Client: A lone tryptophan, set in a loop, stands out in this site on a chalcone isomerase domain-containing protein.

The target sequence is: MKRTLALAPLLWLCVALAAGGEETRVLDTEDGGQIRYTLRTHAPDAHLLDPALELAPVDALQAAKLVTRHLAAGRVEEVSLLSNAPKARFERLRESFAGWSAEDFARAFGRYFAPGNRIAGEAAIGDHRLLMWYLSDTDHLTGYFFVDVDGKLLLDDVPSETRTRLRRVLEAHRSGRAQ

The starting minibinder, 74 residues long, is: MTEEEEMIAKIREAKEELEKIMHDPQNPPSLKIYLRIYKILKKVKVAELGKSTLKEMKELYKEAMDYLKELEKM

Modelled complex:
Amino acid sequence: MKRTLALAPLLWLCVALAAGGEETRVLDTEDGGQIRYTLRTHAPDAHLLDPALELAPVDALQAAKLVTRHLAAGRVEEVSLLSNAPKARFERLRESFAGWSAEDFARAFGRYFAPGNRIAGEAAIGDHRLLMWYLSDTDHLTGYFFVDVDGKLLLDDVPSETRTRLRRVLEAHRSGRAQ
Amino acid sequence: MTEEEEMIAKIREAKEELEKIMHDPQNPPSLKIYLRIYKILKKVKVAELGKSTLKEMKELYKEAMDYLKELEKM
């Protein structure tokens, strides 16, 4: 929150209790429209994986870490079960990953948990989420798209206007148009 | 801005587009595509370190853009 100094007397206690901010943002689009979304920040090391940690898809961060951990282990079926279109997800991943070795999976997806990376932000529109994951070794921002289905954050594999809007938010963050 | 600095900027734009394809955990590319992009990006790193001639950078940019065009047709 950029204006924390305006709340100085109580802010000292509130800032200590309110680590991680949540803020409404507006993105102006090229066609003259606007996209309103909520942007949530995360702790600097939120992306790190504790091998003993029990992950569940109850929020976007945990869902993204769970999906990424399964990908790093080559557990394509488990990743597919975390989608709102599991059959289509499985067929796509089987095709993409044909010929991948265990070393390929570990290299491609295990690197997400490297200490120099971070969660750059979490955008929300309605029940949809975009979790932005920054990869420091390539200086690249990638993202996971989720939808909340009865308290579970599932990979969003069904086209929608909301998913399209969140993709535009990702591109704006990539280009620096959205602080 | 020198011609070399302009070419590096173009190469970085191509790098960003290739990385979107290579590093998409929800929609990952095939191994063949992944490895081809990896080889191109290795050359980009050499250019970013200042270890490429202008001619090599122009050839790299063409290689990257030709491959991006090929991928759009798939």

How do they meet?

Consultant: That tryptophan, the target's Trp100, lies against Leu31 in the binder's second helix. The binder's first helix rests on target His140, and the connecting loop touches target strands, loops and helices. All structures and binding changes here are computed, with none measured.

Client: Can I order leucine in place of Lys20 without worrying about losing binding?

Consultant: No, binding is predicted to drop sharply. Lys20, in the first helix, lies against the target's His140 and Arg174 and forms a salt bridge with its Glu171. With leucine, no reliable bound arrangement emerges. The salt bridge probably matters more than any repulsion from Arg174.

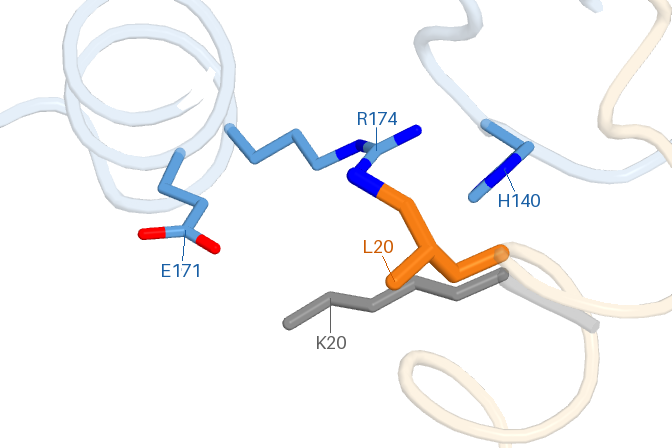
Leucine in place of Lys20, with the old side chain gray, the new one orange, and target His140, Glu171 and Arg174 blue. Each close-up shows one of several predicted models, with close polar atoms joined by dashes; a bond that most other predictions lack is treated as absent in the text.

Client: Is leucine in place of Ser30, with tyrosine in place of Leu31, favourable or unfavourable?

Consultant: Strongly unfavourable, by prediction. Binder loop residue Ser30 only grazes the target's Ser96 and Trp100, while Leu31 sits against that tryptophan. The variant cannot be placed with confidence. Extra bulk may crowd this patch, but neither edit can be blamed alone.

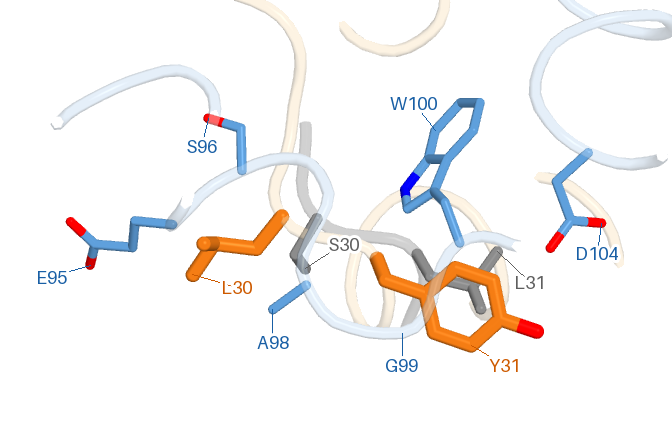
Leucine in place of Ser30 and tyrosine in place of Leu31, near target Ser96, Gly99 and Trp100.

Client: I'm tempted to drop leucine in place of Pro28. Would I miss a better binder?

Consultant: No, drop it; predicted binding declines steeply. Pro28, in the binder's loop, nestles against the target's Leu93 and Phe97, with a backbone hydrogen bond to its Ser96. The variant has no dependable docking position. Leucine is also hydrophobic, so proline's compact shape and rigidity may be what count.

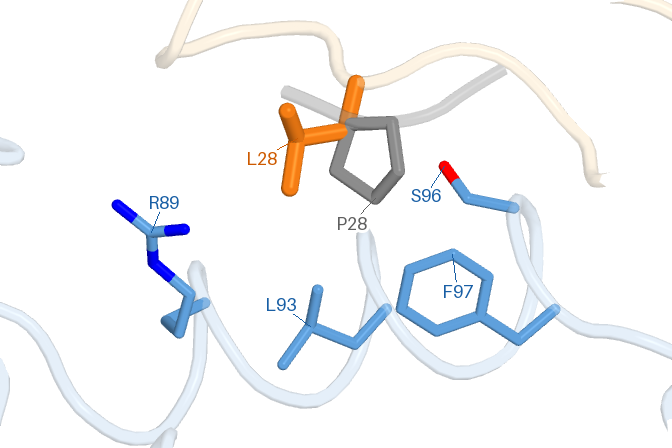
Leucine in place of Pro28, near target Leu93, Ser96 and Phe97.

Client: Might phenylalanine in place of Tyr34 make this a weaker binder?

Consultant: Yes, much weaker in the prediction. Tyr34, in the second helix, rests on the target's Ala108. The edit removes only a hydroxyl, yet no convincing complex results in this background. That hydroxyl has no modelled hydrogen bond to the target, so the contacts leave the loss unexplained.

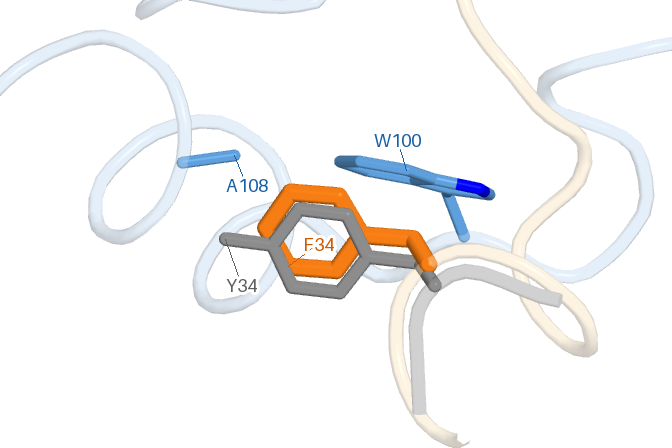
Phenylalanine in place of Tyr34, near target Trp100 and Ala108.

Client: Briefly: glutamate in place of Gln26, and binding?

Consultant: It is expected to impair it severely. Binder loop residue Gln26 hydrogen bonds to the backbone of target Phe145 and Asp156, touches target Leu155, and bonds through its own backbone to target Arg89. Glutamate leaves the binder's placement uncertain. It has a similar shape, but adds charge and lacks the amide's hydrogen bond donor, which this spot probably needs.

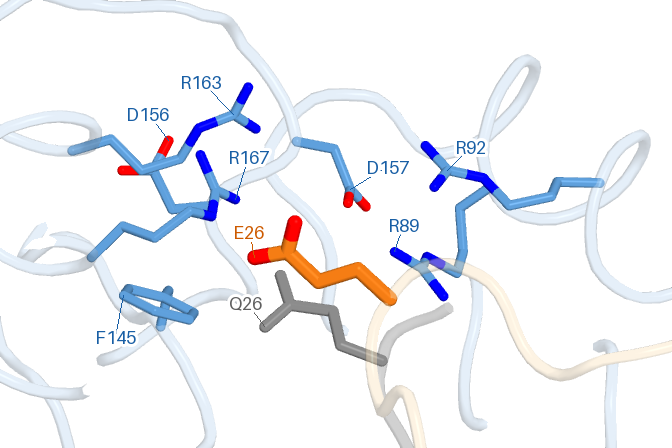
Glutamate in place of Gln26, overlaid on the earlier design's pose, near target Arg89, Phe145 and Asp156.

Client: Can I safely order tyrosine in place of Gln26 with asparagine in place of Pro28?

Consultant: No, expect far weaker binding. No trustworthy arrangement appears. Tyrosine may be unable to copy glutamine's bonds to the target backbone, and polar asparagine seems a poor partner for target Leu93 and Phe97. Their effects cannot be separated here.

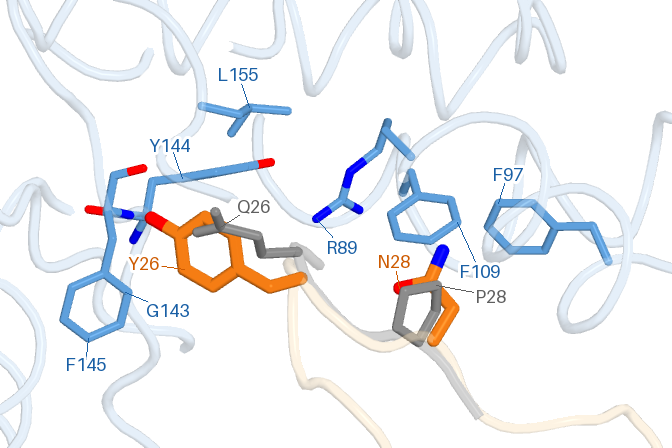
Tyrosine in place of Gln26 and asparagine in place of Pro28, overlaid on the earlier design's pose, near target Arg89, Phe97 and Phe145.

Client: State whether isoleucine in place of both Gln26 and Pro28 is favourable.

Consultant: Highly unfavourable, as computed. Again the complex is too uncertain to assign contacts. The binder's loop gives up both its amide and a rigid ring, and branched hydrophobic side chains apparently cannot compensate. The starting design remains the running best.

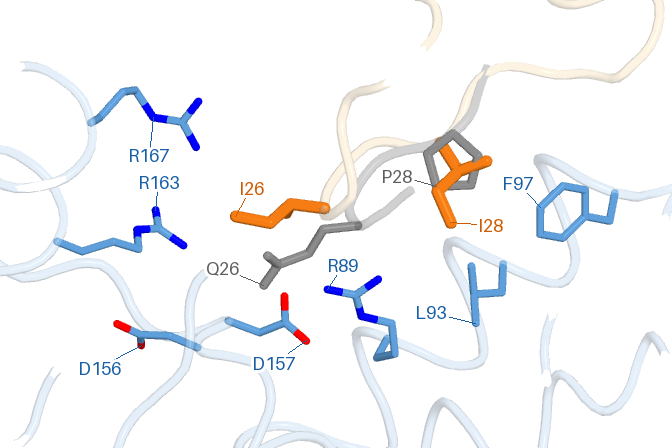
Isoleucine in place of both Gln26 and Pro28, near target Arg89, Leu93, Phe97 and Asp156.

Client: Would skipping serine in place of Glu19 mean missing a better binder?

Consultant: Yes, keep it; it is predicted to bind far better and becomes the running best. Both residues, in the first helix, lie against target His140. The gains come elsewhere: binder Lys15 now touches target Thr138 and hydrogen bonds to its backbone, and binder His23 also bonds to that threonine. A small, uncharged side chain may let the helix settle against this target loop, which carries the acidic Asp137 and Asp139.

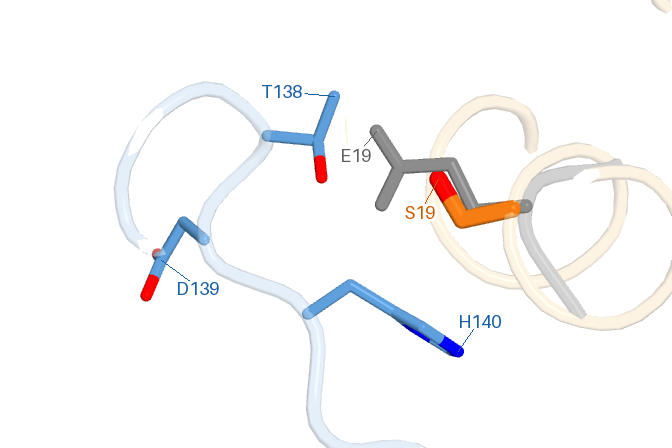
Serine in place of Glu19, near target Thr138, Asp139 and His140.

Client: With Ser19 carried forward, would phenylalanine in place of Met22 and glutamate in place of Tyr38 weaken binding?

Consultant: No, predicted binding is stronger, in fact. Met22 in the first helix and Tyr38 in the second only brush target Arg111. Now Phe22 lies against it, and Glu38 forms salt bridges with target Arg107 and Arg111. An aromatic face and a negative charge both plausibly suit arginine, though the credit cannot be divided. Both edits join the running best.

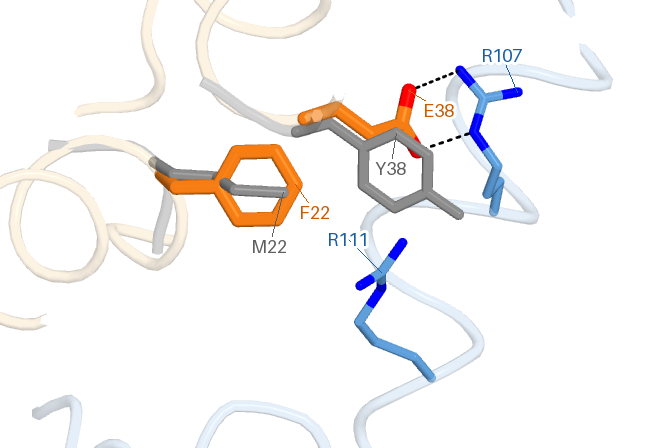
Phenylalanine in place of Met22 and glutamate in place of Tyr38, near target Arg107 and Arg111.

Client: Briefly: glutamate in place of Phe22, plus leucine in place of Asp24?

Consultant: They greatly impair modelled binding. Binder position 22 trades its contact with target Arg111 for a salt bridge with target Arg167. In the binder's loop, Asp24 skims target Tyr112 and Thr142, whereas leucine sits against the threonine. Elsewhere, binder Lys15 leaves target Thr138 for Asp139, and binder Glu16 loses a hydrogen bond to target His140. The first helix may be seated less well, outweighing the new contacts.

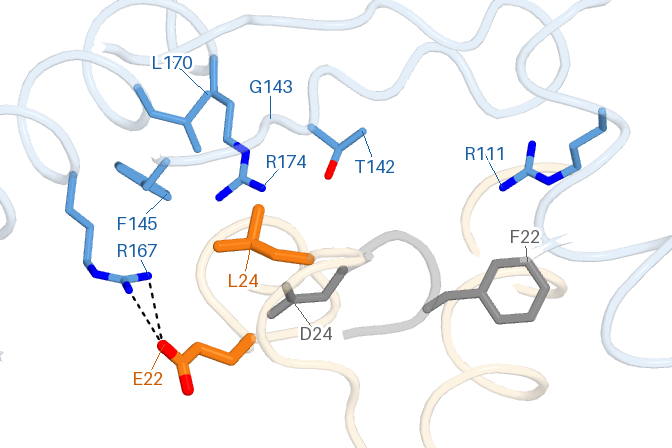
Glutamate in place of Phe22 and leucine in place of Asp24, near target Arg111, Thr142 and Arg167.

Client: Can I order histidine in place of Pro29 without losing binding?

Consultant: No, a large drop is predicted. Either residue in this binder loop position scarcely reaches target Ser96 and Trp100. Binder Gln26 gains contact with target Tyr144, while binder Glu16 loses its bond to target His140. That hardly explains the size of the loss; perhaps proline holds the loop in shape.

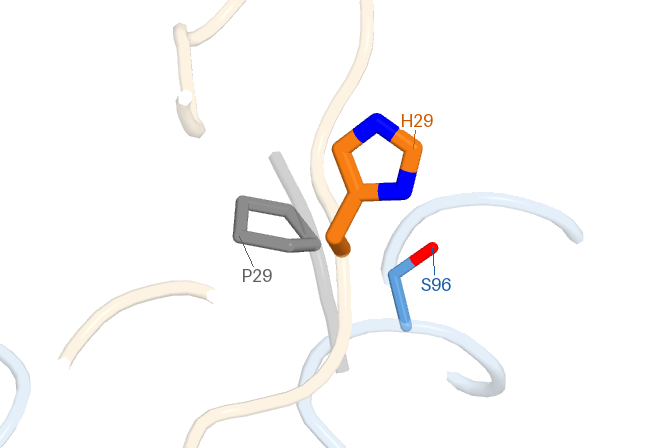
Histidine in place of Pro29, near target Ser96.

Client: Is threonine in place of Ser30 favourable or unfavourable?

Consultant: Neither; the prediction looks neutral. Both small polar residues sit at the fringe of target Ser96 and Trp100, where an extra methyl seems tolerated. Binder Glu38 loses its salt bridge to target Arg111 at no evident cost. The running best keeps serine.

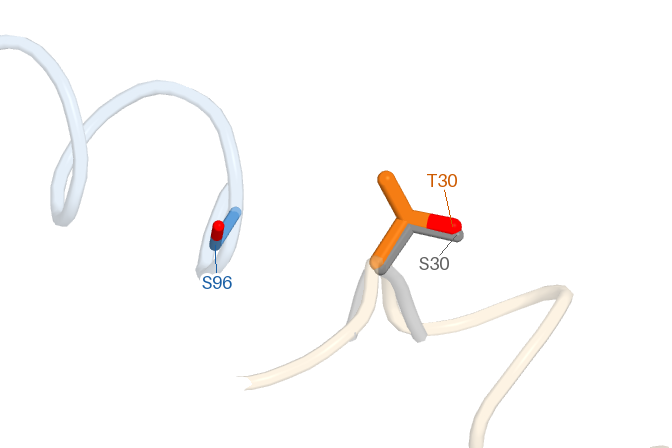
Threonine in place of Ser30, near target Ser96.

Client: Would I miss a better binder by dropping the variant with leucine in place of Gln26 and tyrosine in place of Leu41?

Consultant: No, drop it; computed binding falls a long way. Binder Leu26 keeps the backbone bond to target Arg89 and touches the target's Tyr144, Phe145 and Leu155, but the hydrogen bonds to its Phe145 and Asp156 vanish. In the second helix, Tyr41 leans on target Thr138, which leucine only grazes. The missing amide would fit every variant at position 26, though this pair does not isolate it.

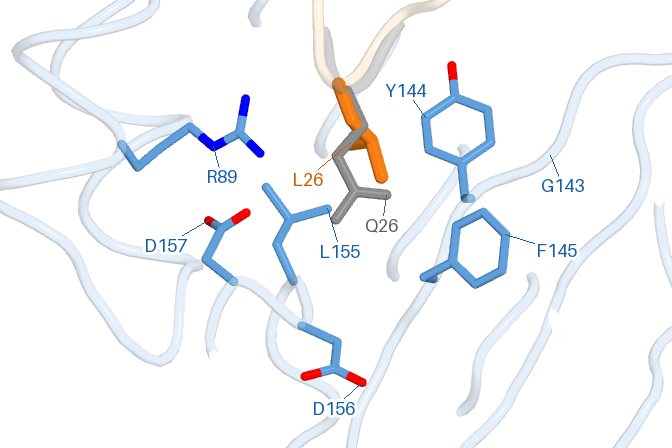
Leucine in place of Gln26, near target Arg89, Tyr144, Phe145, Leu155 and Asp156.

Client: I wonder whether phenylalanine in place of Tyr34 weakens the current running best.

Consultant: Not weaker, just about equivalent in the prediction. Either ring rests on target Trp100 and Ala108, and binder Glu38 gains packing against target Arg107. The same edit fares far worse in the starting design, so the edits now carried may make the interface more forgiving. Tyrosine stays.

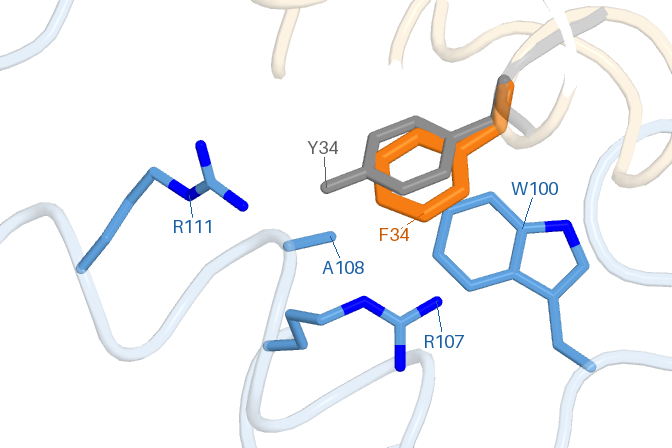
Phenylalanine in place of Tyr34, near target Trp100, Arg107, Ala108 and Arg111.

Client: Briefly: valine in place of Leu41, and binding?

Consultant: Essentially no predicted effect. Both side chains hardly reach target Thr138, suggesting a peripheral position. Binder Lys15 loses its packing on that threonine, and binder Glu38 its salt bridge to target Arg111, without an apparent penalty. Leucine stays.

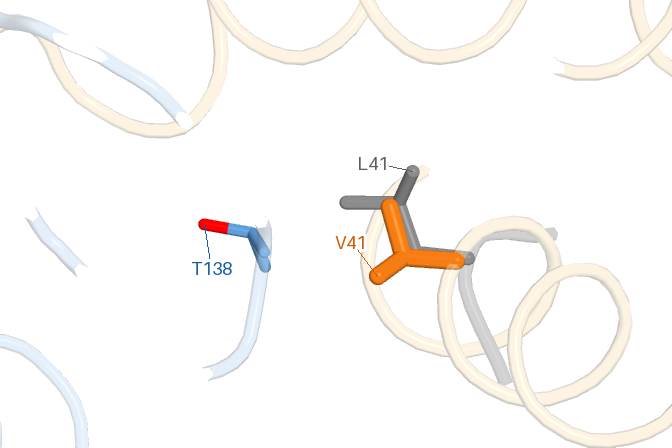
Valine in place of Leu41, near target Thr138.

Client: Can I order tyrosine in place of Lys20 with tryptophan in place of Glu38 without worry?

Consultant: No, binding is expected to fall heavily. Binder Tyr20 touches the target's Arg167, Glu171 and Arg174 and hydrogen bonds to the last, but lysine's salt bridge to Glu171 is gone. Binder Trp38 lies against target Arg107, giving up the bridges to it and Arg111. Although binder His23 gains a hydrogen bond to target Arg111, the new contacts seem unable to replace the charge pairs.

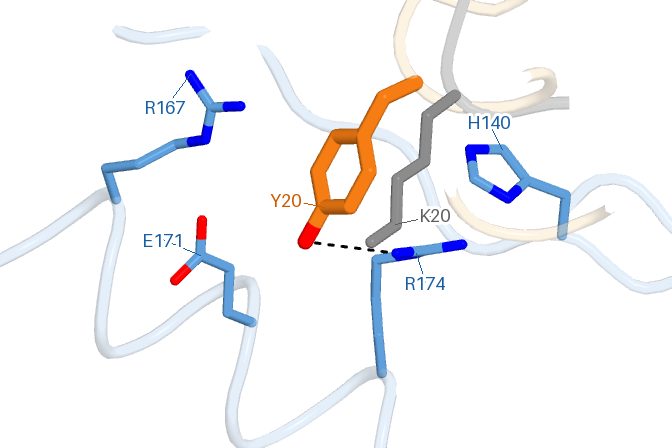
Tyrosine in place of Lys20, near target His140, Arg167, Glu171 and Arg174.

Client: Which design ranks best overall?

Consultant: The one with serine in place of Glu19, phenylalanine in place of Met22 and glutamate in place of Tyr38. It is predicted to bind far better than the start, with a confidently modelled interface.

Its sequence is: MTEEEEMIAKIREAKEELSKIFHDPQNPPSLKIYLRIEKILKKVKVAELGKSTLKEMKELYKEAMDYLKELEKM

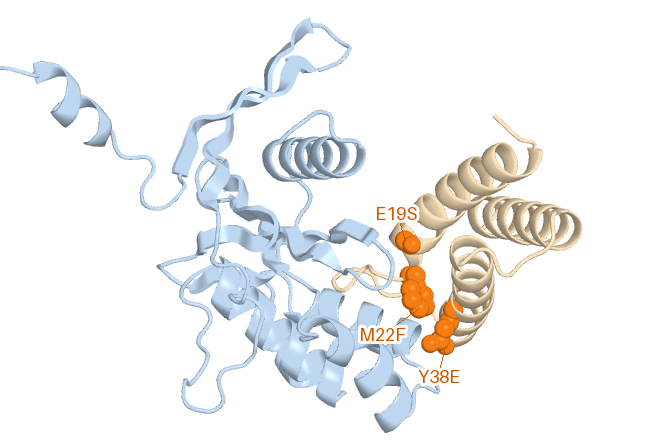
The whole final complex, with the target pale blue, the binder pale orange, and side chains that differ from the start as orange spheres.

Client: What does this target want from a binder?

Consultant: The predictions favour a binder loop with glutamine at 26 to hydrogen bond to the target backbone, proline at 28 against target Leu93 and Phe97, and proline at 29, perhaps for shape. Binder His23 and Pro25 also contact the target's strands, though no variant tests them.

In the first helix, they favour small, neutral serine at 19 beside target His140, and lysine at 20 to pair with target Glu171. Phenylalanine at 22 and glutamate at 38 together suit target Arg107 and Arg111, while leucine at 31 and an aromatic ring at 34 cover target Trp100. Tyrosine is the safer ring, since phenylalanine's result depends on the background.

Conservative edits at binder positions 30 and 41 look neutral. The predictions argue against trading the loop's amide, its prolines at 28 and 29, or the interface's charge pairs for hydrophobic bulk, even where that bulk makes new contacts.